The target is a winged helix-turn-helix transcriptional regulator from a Rhodobiaceae bacterium: MHLKDIYARPGHLLRRAQQIANAIFMEECAGLDMTPLQYDALAAIGMQPGIDATRLGELIACDRSTLGTLLARLEASDQVVRHGSAQDRRVKALYLTPQGNALLREAREAVDRAQARILAPLTPGEQWQFMRLLEQAVTLNNEHSRAPLKAPPVMQD

The starting binder is a 122-residue nanobody: QVQLQESGGGLVQAGGSLRLSCAASGNNFIIRGMGWYRQAPGKEREFVAGIFGRSFKVYADSVKGRFTISRDNAKNTVYLQMNSLKPEDTAVYYCAVFVRIRGGTPEQILYWGQGTQVTVSS

Modelled complex:
């Protein structure tokens, strides 16, 4: 076995791509103290105010343990609040605070720049085809994930 | 089957503007991505702009800053706003749409429009 046998593996390339994408995101969002997953969570809560944590995890493909840690951090930083339902106090509805909304708006342009940079070395036509193939690969393998994506019905229709 | 109806082409002076539309119709489909290609006489078809999902937009370098792609999900329609048009933009513009058929195979299917002529005179 040679090291070069590792470099051609799809799993190796995907791991490197994820690391590079995260680094670009952190660079563009410098000063906001925001991760890609934090942005996804804030965006999803903003789009569906009152969403519970289980459904949020499904929308952003985030496992239960990771999501619990993330939500605790977002609450501690006053970006998200939870409200108990009058009918079942164990069900907590999630909402953005004014600070959470402001952070989401402030980050939007930086996040968009990060997305554009991830594929910038490819030609525009290649970027278009890469996005198609990547989306197809993750969709067809969704059931293999520890946290499968369960797409929002409203967004599909 | 998905059908694409393009509109908005025509003749315009250099520096002018046009807005192309492409409406997708049919049953039981989900649009994954929508975009525009163009083909000038004697040249290969080239990518112009695309939108994947709701917000990921890609533009060819030759049109970036002048063209804007947008999408109306309620109408299953993609738009290409073309500003500061140049004679080099003269081409037949083709709508391209990637769809998934509900209840069918998970593969994306590519549909092309019939094309709409854009002519930019100097």
């Amino acid at each position: 076995m040679h090291l070069k046998d590792i470099y051609a593996r799809p799993g190796h390339l995907l791991r490197r791509a994820q690391q590079i994408a995260n680094a670009i995101f952190m660079e563009e969002c410098a000063g906001l103290d925001m991760t890609p997953l934090q942005y996804d969570a804030l965006a999803a809560i903003g789009m569906q105010p009152g969403i519970d944590a289980t459904r949020l995890g499904e929308l952003i493909a985030c496992d239960r343990s990771t999501l619990g840690t993330l939500l605790a951090r977002l609450e501690a930083s006053d970006q998200v609040v939870r409200h108990g339902s009058a009918q079942d106090r164990r069900v907590k509805a999630l909402y953005l605070t004014p600070q959470g909304n402001a952070l989401l708006r402030e980050a939007r342009e930086a996040v968009d720049r990060a997305q554009a940079r991830i594929l910038a070395p490819l030609t525009p036509g290649e970027q278009w085809q890469f996005m198609r193939l990547l989306e197809q690969a993750v969709t067809l393998n969704n059931e293999h994930s520890r946290a499968p994506l369960k797409a929002p019905p409203v967004m599909q229709d | 089957q998905v059908q694409l109806q393009e509109s908005g082409g025509g003749l315009v002076q250099a520096g002018g503007s046009l807005r192309l539309s492409c409406a997708a119709s049919g049953n039981n489909f989900i649009i994954r991505g929508m975009g525009w290609y163009r083909q000038a006489p004697g040249k290969e078809r080239e990518f112009v702009a695309g939108i994947f999902g709701r917000s990921f937009k890609v533009y060819a370098d030759s049109v970036k800053g002048r063209f804007t792609i947008s999408r109306d999900n309620a109408k299953n329609t993609v738009y290409l706003q073309m500003n500061s048009l140049k004679p080099e933009d003269t081409a037949v513009y083709y709508c391209a749409v990637f769809v998934r058929i509900r209840g069918g195979t998970p593969e994306q299917i590519l549909y092309w429009g019939q094309g709409t002529q854009v002519t930019v005179s100097s």

The site is a mainly helical surface running from target Gln115 to Leu140, together with the target's C-terminal end. Binder framework residue Phe47 lies against target Pro124, Gly125 and Trp128, and the three CDR loops cover the rest. Both chains are numbered sequentially, without an antibody numbering scheme. All structures, and the effect of every change, come from prediction rather than measurement. Each trial modifies the parent sequence, meaning the best design so far.

The first trial is Arg54Ala/Pro106Asp. Binder Arg54, in CDR2, has no lasting target contact, while Pro106, in CDR3, rests on target Leu140. With these changes, predicted association seems to hold, and the parent sequence stays. Ala54 also makes no contact, and Asp106 touches target Thr139 and Leu140. Binder Gln108 gains a hydrogen bond to the backbone of target Arg132, with no evident net benefit.

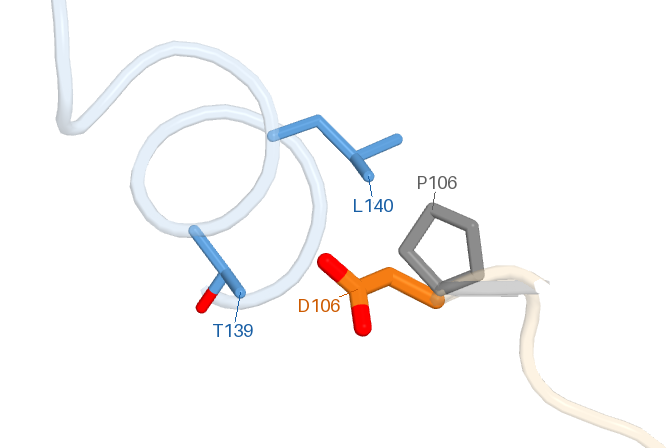
Pro106Asp beside target Thr139 and Leu140, with the old side chain gray, the new one orange and target residues blue. Each close-up shows one of several predicted models, with close polar atoms joined by dashes; the description keeps to bonds found in a majority of the models.

Thr105Lys alters a CDR3 residue with no stable hold on the target. Given this change, the model expects diminished binding, so it is dropped. The variant cannot be placed reliably, and the contacts do not explain why.

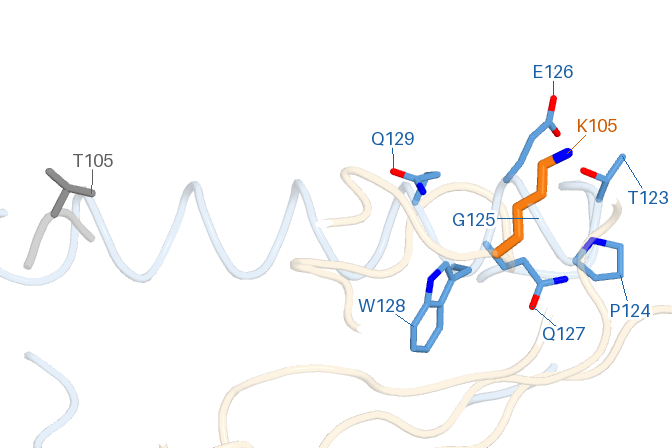
Thr105Lys, laid onto the earlier design's pose, with target Thr123 through Gln129.

Ile30Ser shrinks a CDR1 side chain that only grazes target Gln156. The resulting binder matches the parent sequence in predicted binding and does not replace it. Serine loses the contact, which suggests that this peripheral touch contributes little.

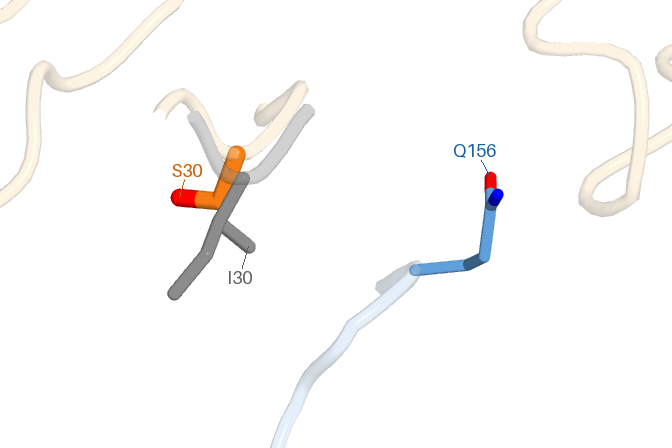
Ile30Ser near target Gln156.

Gly33Arg/Arg100Lys changes a CDR1 glycine that brushes target Trp128 and a CDR3 arginine that brushes target Thr139. Where both changes are made, predicted affinity falls sharply, and the pair is discarded. No dependable pose emerges. Arginine may crowd Trp128, but this trial cannot separate the two changes.

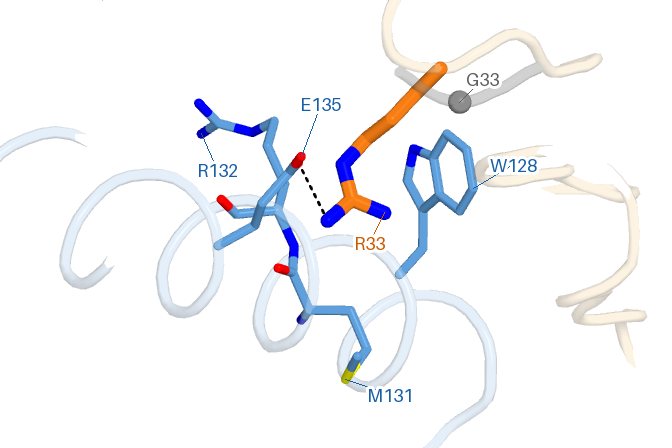
Gly33Arg with target Trp128, Met131, Arg132 and Glu135.

Gly33Asn puts a smaller, neutral side chain on the same glycine beside target Trp128. The predicted outcome is a loss of binding, and glycine stays. The pose is again uncertain. Since asparagine alone is harmful, the position probably has little room for a side chain, or needs glycine's backbone flexibility.

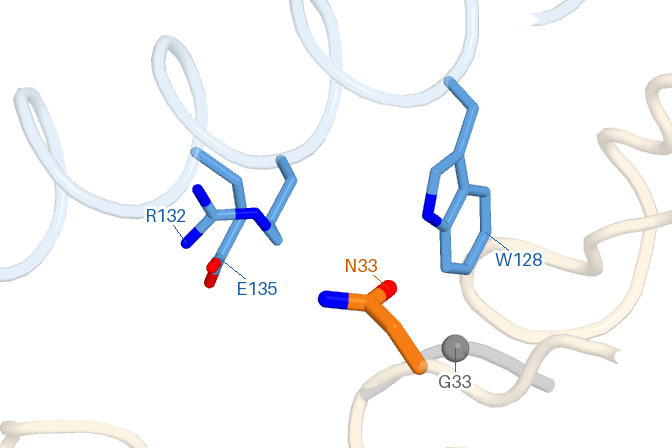
Gly33Asn with target Trp128, Arg132 and Glu135.

Gly33Arg/Phe98Leu combines arginine at that position with a change to CDR3 Phe98, which lies against target Trp128 and Arg132. With this pair, predicted association deteriorates greatly, and neither change is kept. The model finds no convincing placement. Every variant replacing Gly33 has fared worse, so the leucine cannot be judged separately.

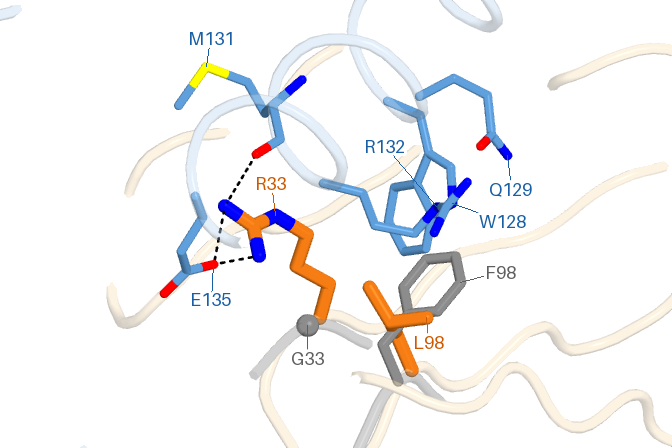
Gly33Arg/Phe98Leu with target Trp128, Gln129, Met131, Arg132 and Glu135.

Val58Ile adds one carbon to a CDR2 residue that contacts target Pro124 and Gln127. Given this change, the model expects improved binding, and the variant becomes the parent sequence. Isoleucine keeps both contacts and also reaches target Trp128. It probably fills space that valine leaves open, burying more nonpolar surface.

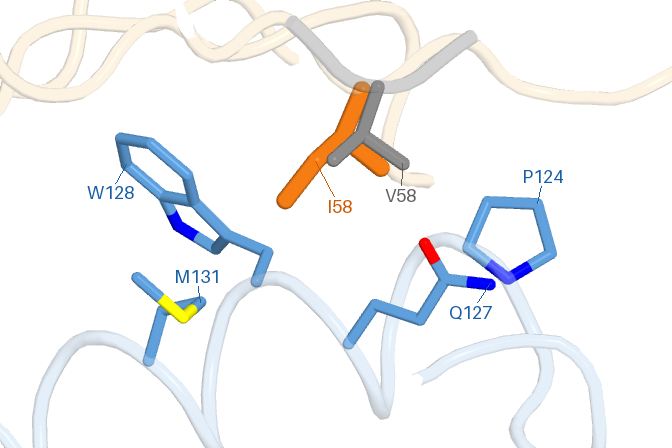
Val58Ile with target Pro124, Gln127, Trp128 and Met131.

Gly50Phe/Arg102Lys replaces a CDR2 glycine that lightly touches target Trp128, and a CDR3 arginine that pairs with target Asp157 in the starting design but has no consistent partner now. This binder falls far below the parent sequence in predicted binding and is set aside. Its pose is unresolved. A phenyl ring crowding Trp128 seems a likelier cause than the conservative lysine change, though neither is tested alone.

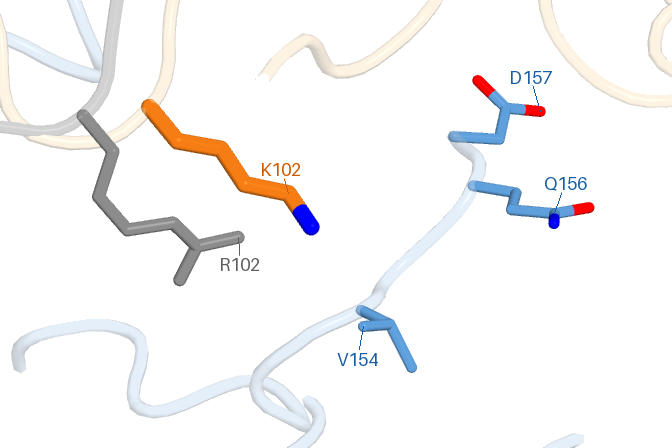
Arg102Lys with target Val154, Gln156 and Asp157.

Phe52Asn exchanges a CDR2 ring, here seated against target Trp128 and Met131, for a small amide. Where this change is made, predicted affinity drops steeply, so phenylalanine remains. The variant has no reliable pose. Asparagine presumably cannot cover the tryptophan and methionine as a broad hydrophobic ring does.

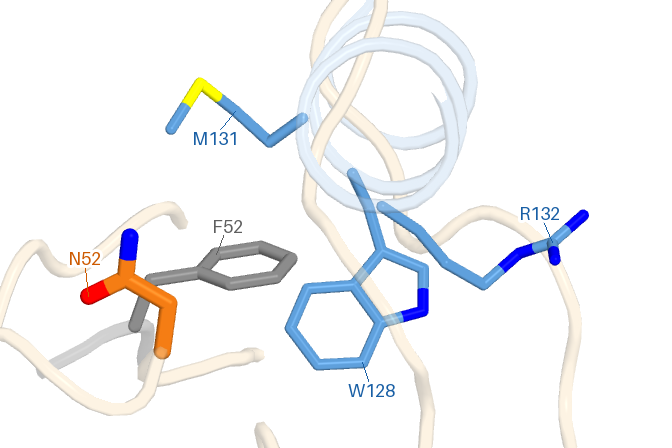
Phe52Asn, laid onto the earlier design's pose, with target Trp128, Met131 and Arg132.

Ile58Ala shortens the binder side chain that spans target Pro124, Gln127 and Trp128. The outcome is a predicted loss of binding, and isoleucine is retained. Alanine reaches only Pro124, and binder Phe52 loses its contact with Trp128. A new hydrogen bond from the binder Ile51 backbone to Trp128, and a contact between binder Phe56 and Gln127, apparently fail to compensate. Across alanine, valine and isoleucine, fuller hydrophobic packing tracks with better predictions.

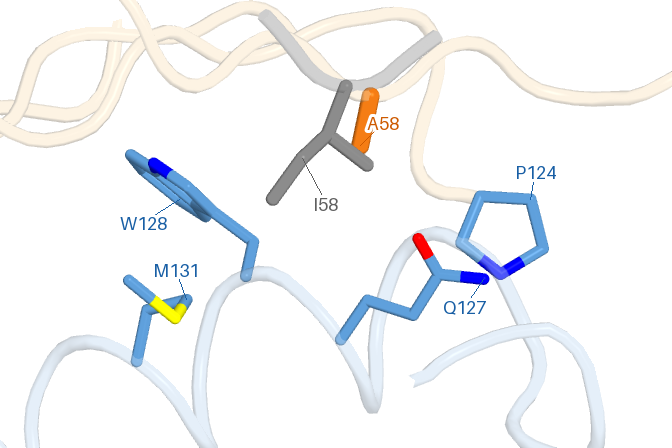
Ile58Ala with target Pro124, Gln127, Trp128 and Met131.

Arg54Tyr places an aromatic ring at a CDR2 position that has no persistent target contact. With this change, predicted association seems to improve, and it joins the parent sequence. Tyrosine makes no persistent contact either, although binder Ile30 now touches target Asp157. The contacts offer no clear explanation, and the effect may be indirect.

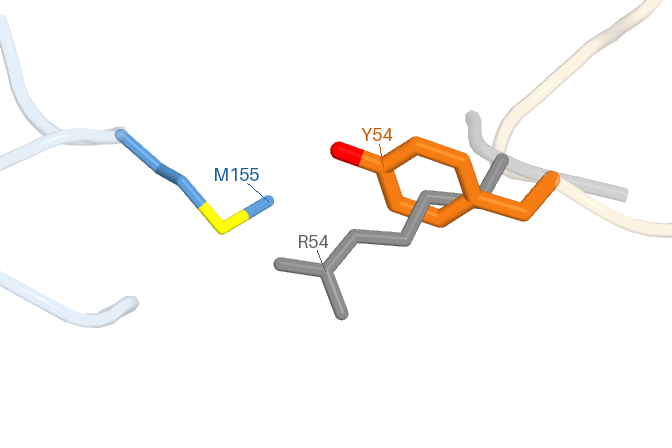
Arg54Tyr with target Met155.

Arg32Ile/Ile58Ala changes the CDR1 arginine that forms a salt bridge with target Glu135, along with the isoleucine against target Pro124, Gln127 and Trp128. Given both changes, the model expects greatly diminished binding, and the parent sequence stands. Ile32 still touches Glu135 but cannot pair with its charge, and Ala58 keeps only Pro124. Amid other shifts, binder Tyr37 loses its hydrogen bond to Trp128, and binder Ile30 and Arg100 release target Asp157. Ile58Ala alone cost less on an earlier parent sequence, which suggests, without isolating it, that the Glu135 salt bridge matters.

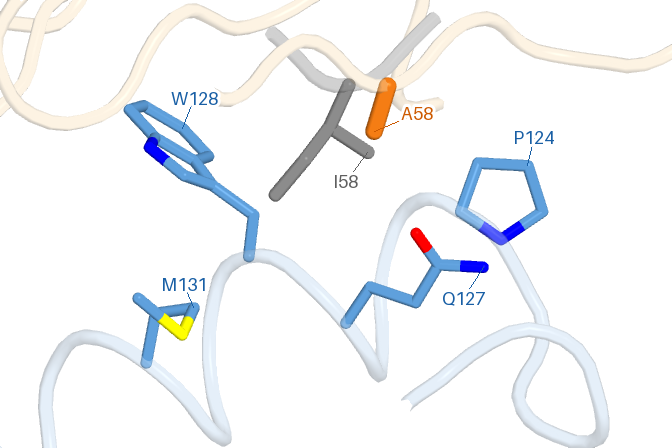
Ile58Ala with target Pro124, Gln127, Trp128 and Met131.

Arg100His alters a CDR3 residue that now contacts target Thr139 and forms a salt bridge with target Asp157. This binder equals the parent sequence in predicted binding, and arginine stays. Histidine has no stable contact, and binder Ile30 also leaves Asp157. These interactions seem dispensable, perhaps because a chain end is mobile and exposed to water.

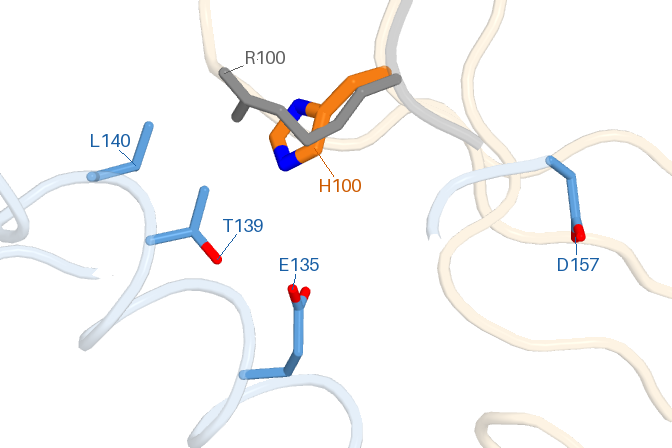
Arg100His with target Glu135, Thr139, Leu140 and Asp157.

Phe98Gln substitutes an amide for the CDR3 ring lying against target Trp128 and Arg132. Where this change is made, predicted affinity climbs, and it is carried forward. Glutamine gives up Trp128 but hydrogen bonds to both the backbone and side chain of Arg132. Binder Leu110 also gains contact with Arg132, while binder Pro106 leaves target Leu140. Satisfying the arginine's polar groups is probably worth more here than the ring's packing.

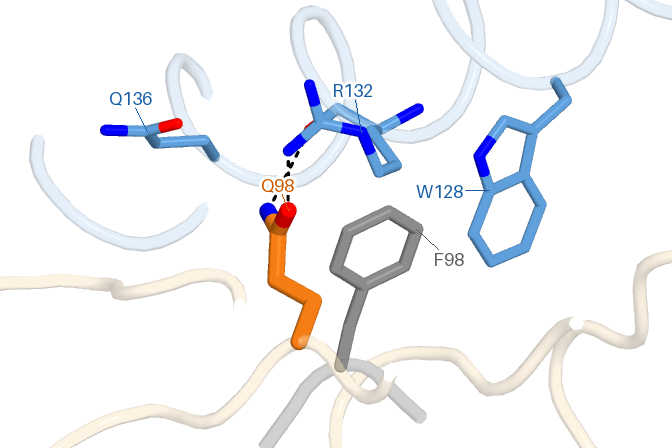
Phe98Gln with target Trp128, Arg132 and Gln136.

Phe56Tyr/Gln108Tyr changes two loops. In CDR2, Phe56 contacts target Gln115, Leu119 and Met131, while in CDR3, Gln108 hydrogen bonds to target Glu135 and touches Gln136. The predicted outcome is a gain in binding, and both changes are adopted. Tyr56 keeps Gln115 and Met131 but loses Leu119. Tyr108 hydrogen bonds to Glu135 and Thr139, and lies across both as well as Gln136 and Leu140. That wider footprint makes Tyr108 the likelier contributor, but the changes are not tested apart.

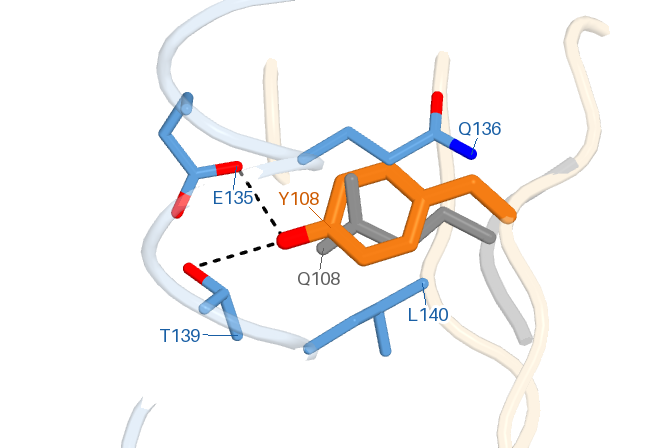
Gln108Tyr with target Glu135, Gln136, Thr139 and Leu140.

The best design overall carries Arg54Tyr/Phe56Tyr/Val58Ile/Phe98Gln/Gln108Tyr, and is predicted to bind far better than the starting nanobody, with a confidently modelled interface: QVQLQESGGGLVQAGGSLRLSCAASGNNFIIRGMGWYRQAPGKEREFVAGIFGYSYKIYADSVKGRFTISRDNAKNTVYLQMNSLKPEDTAVYYCAVQVRIRGGTPEYILYWGQGTQVTVSS

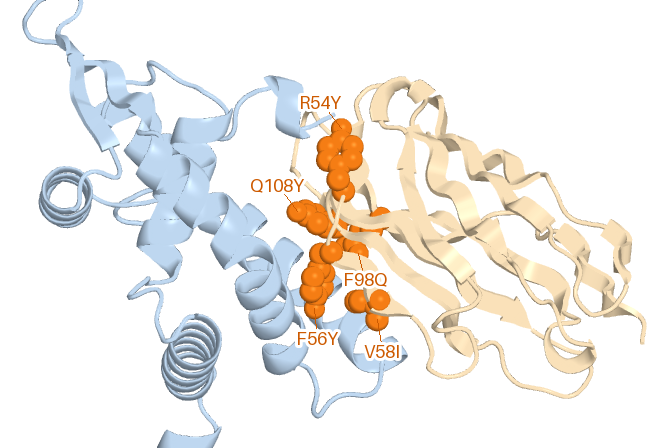
The final complex, with the target pale blue, the binder pale orange and side chains that differ from the start as orange spheres.

The predictions favor a binder that closely surrounds target Trp128 and its neighbors Pro124 and Met131. That means an aromatic ring at binder position 52 and a full aliphatic side chain such as isoleucine at 58, supported by framework Tyr37 and Phe47, which are never varied. Position 56 is aromatic throughout, and tyrosine is favored at 54 for reasons that remain unclear.

Farther along the target helix, the predictions favor polar partners: glutamine at binder position 98 for target Arg132, probably arginine at 32 for target Glu135, and probably tyrosine at 108 to combine hydrogen bonding with coverage from Glu135 to Leu140. They disfavor replacing binder Gly33, a small polar residue at 52, alanine at 58, lysine at 105 and, less certainly, bulk at 50. Contacts with target Gln156 and Asp157 can be given up at little predicted cost.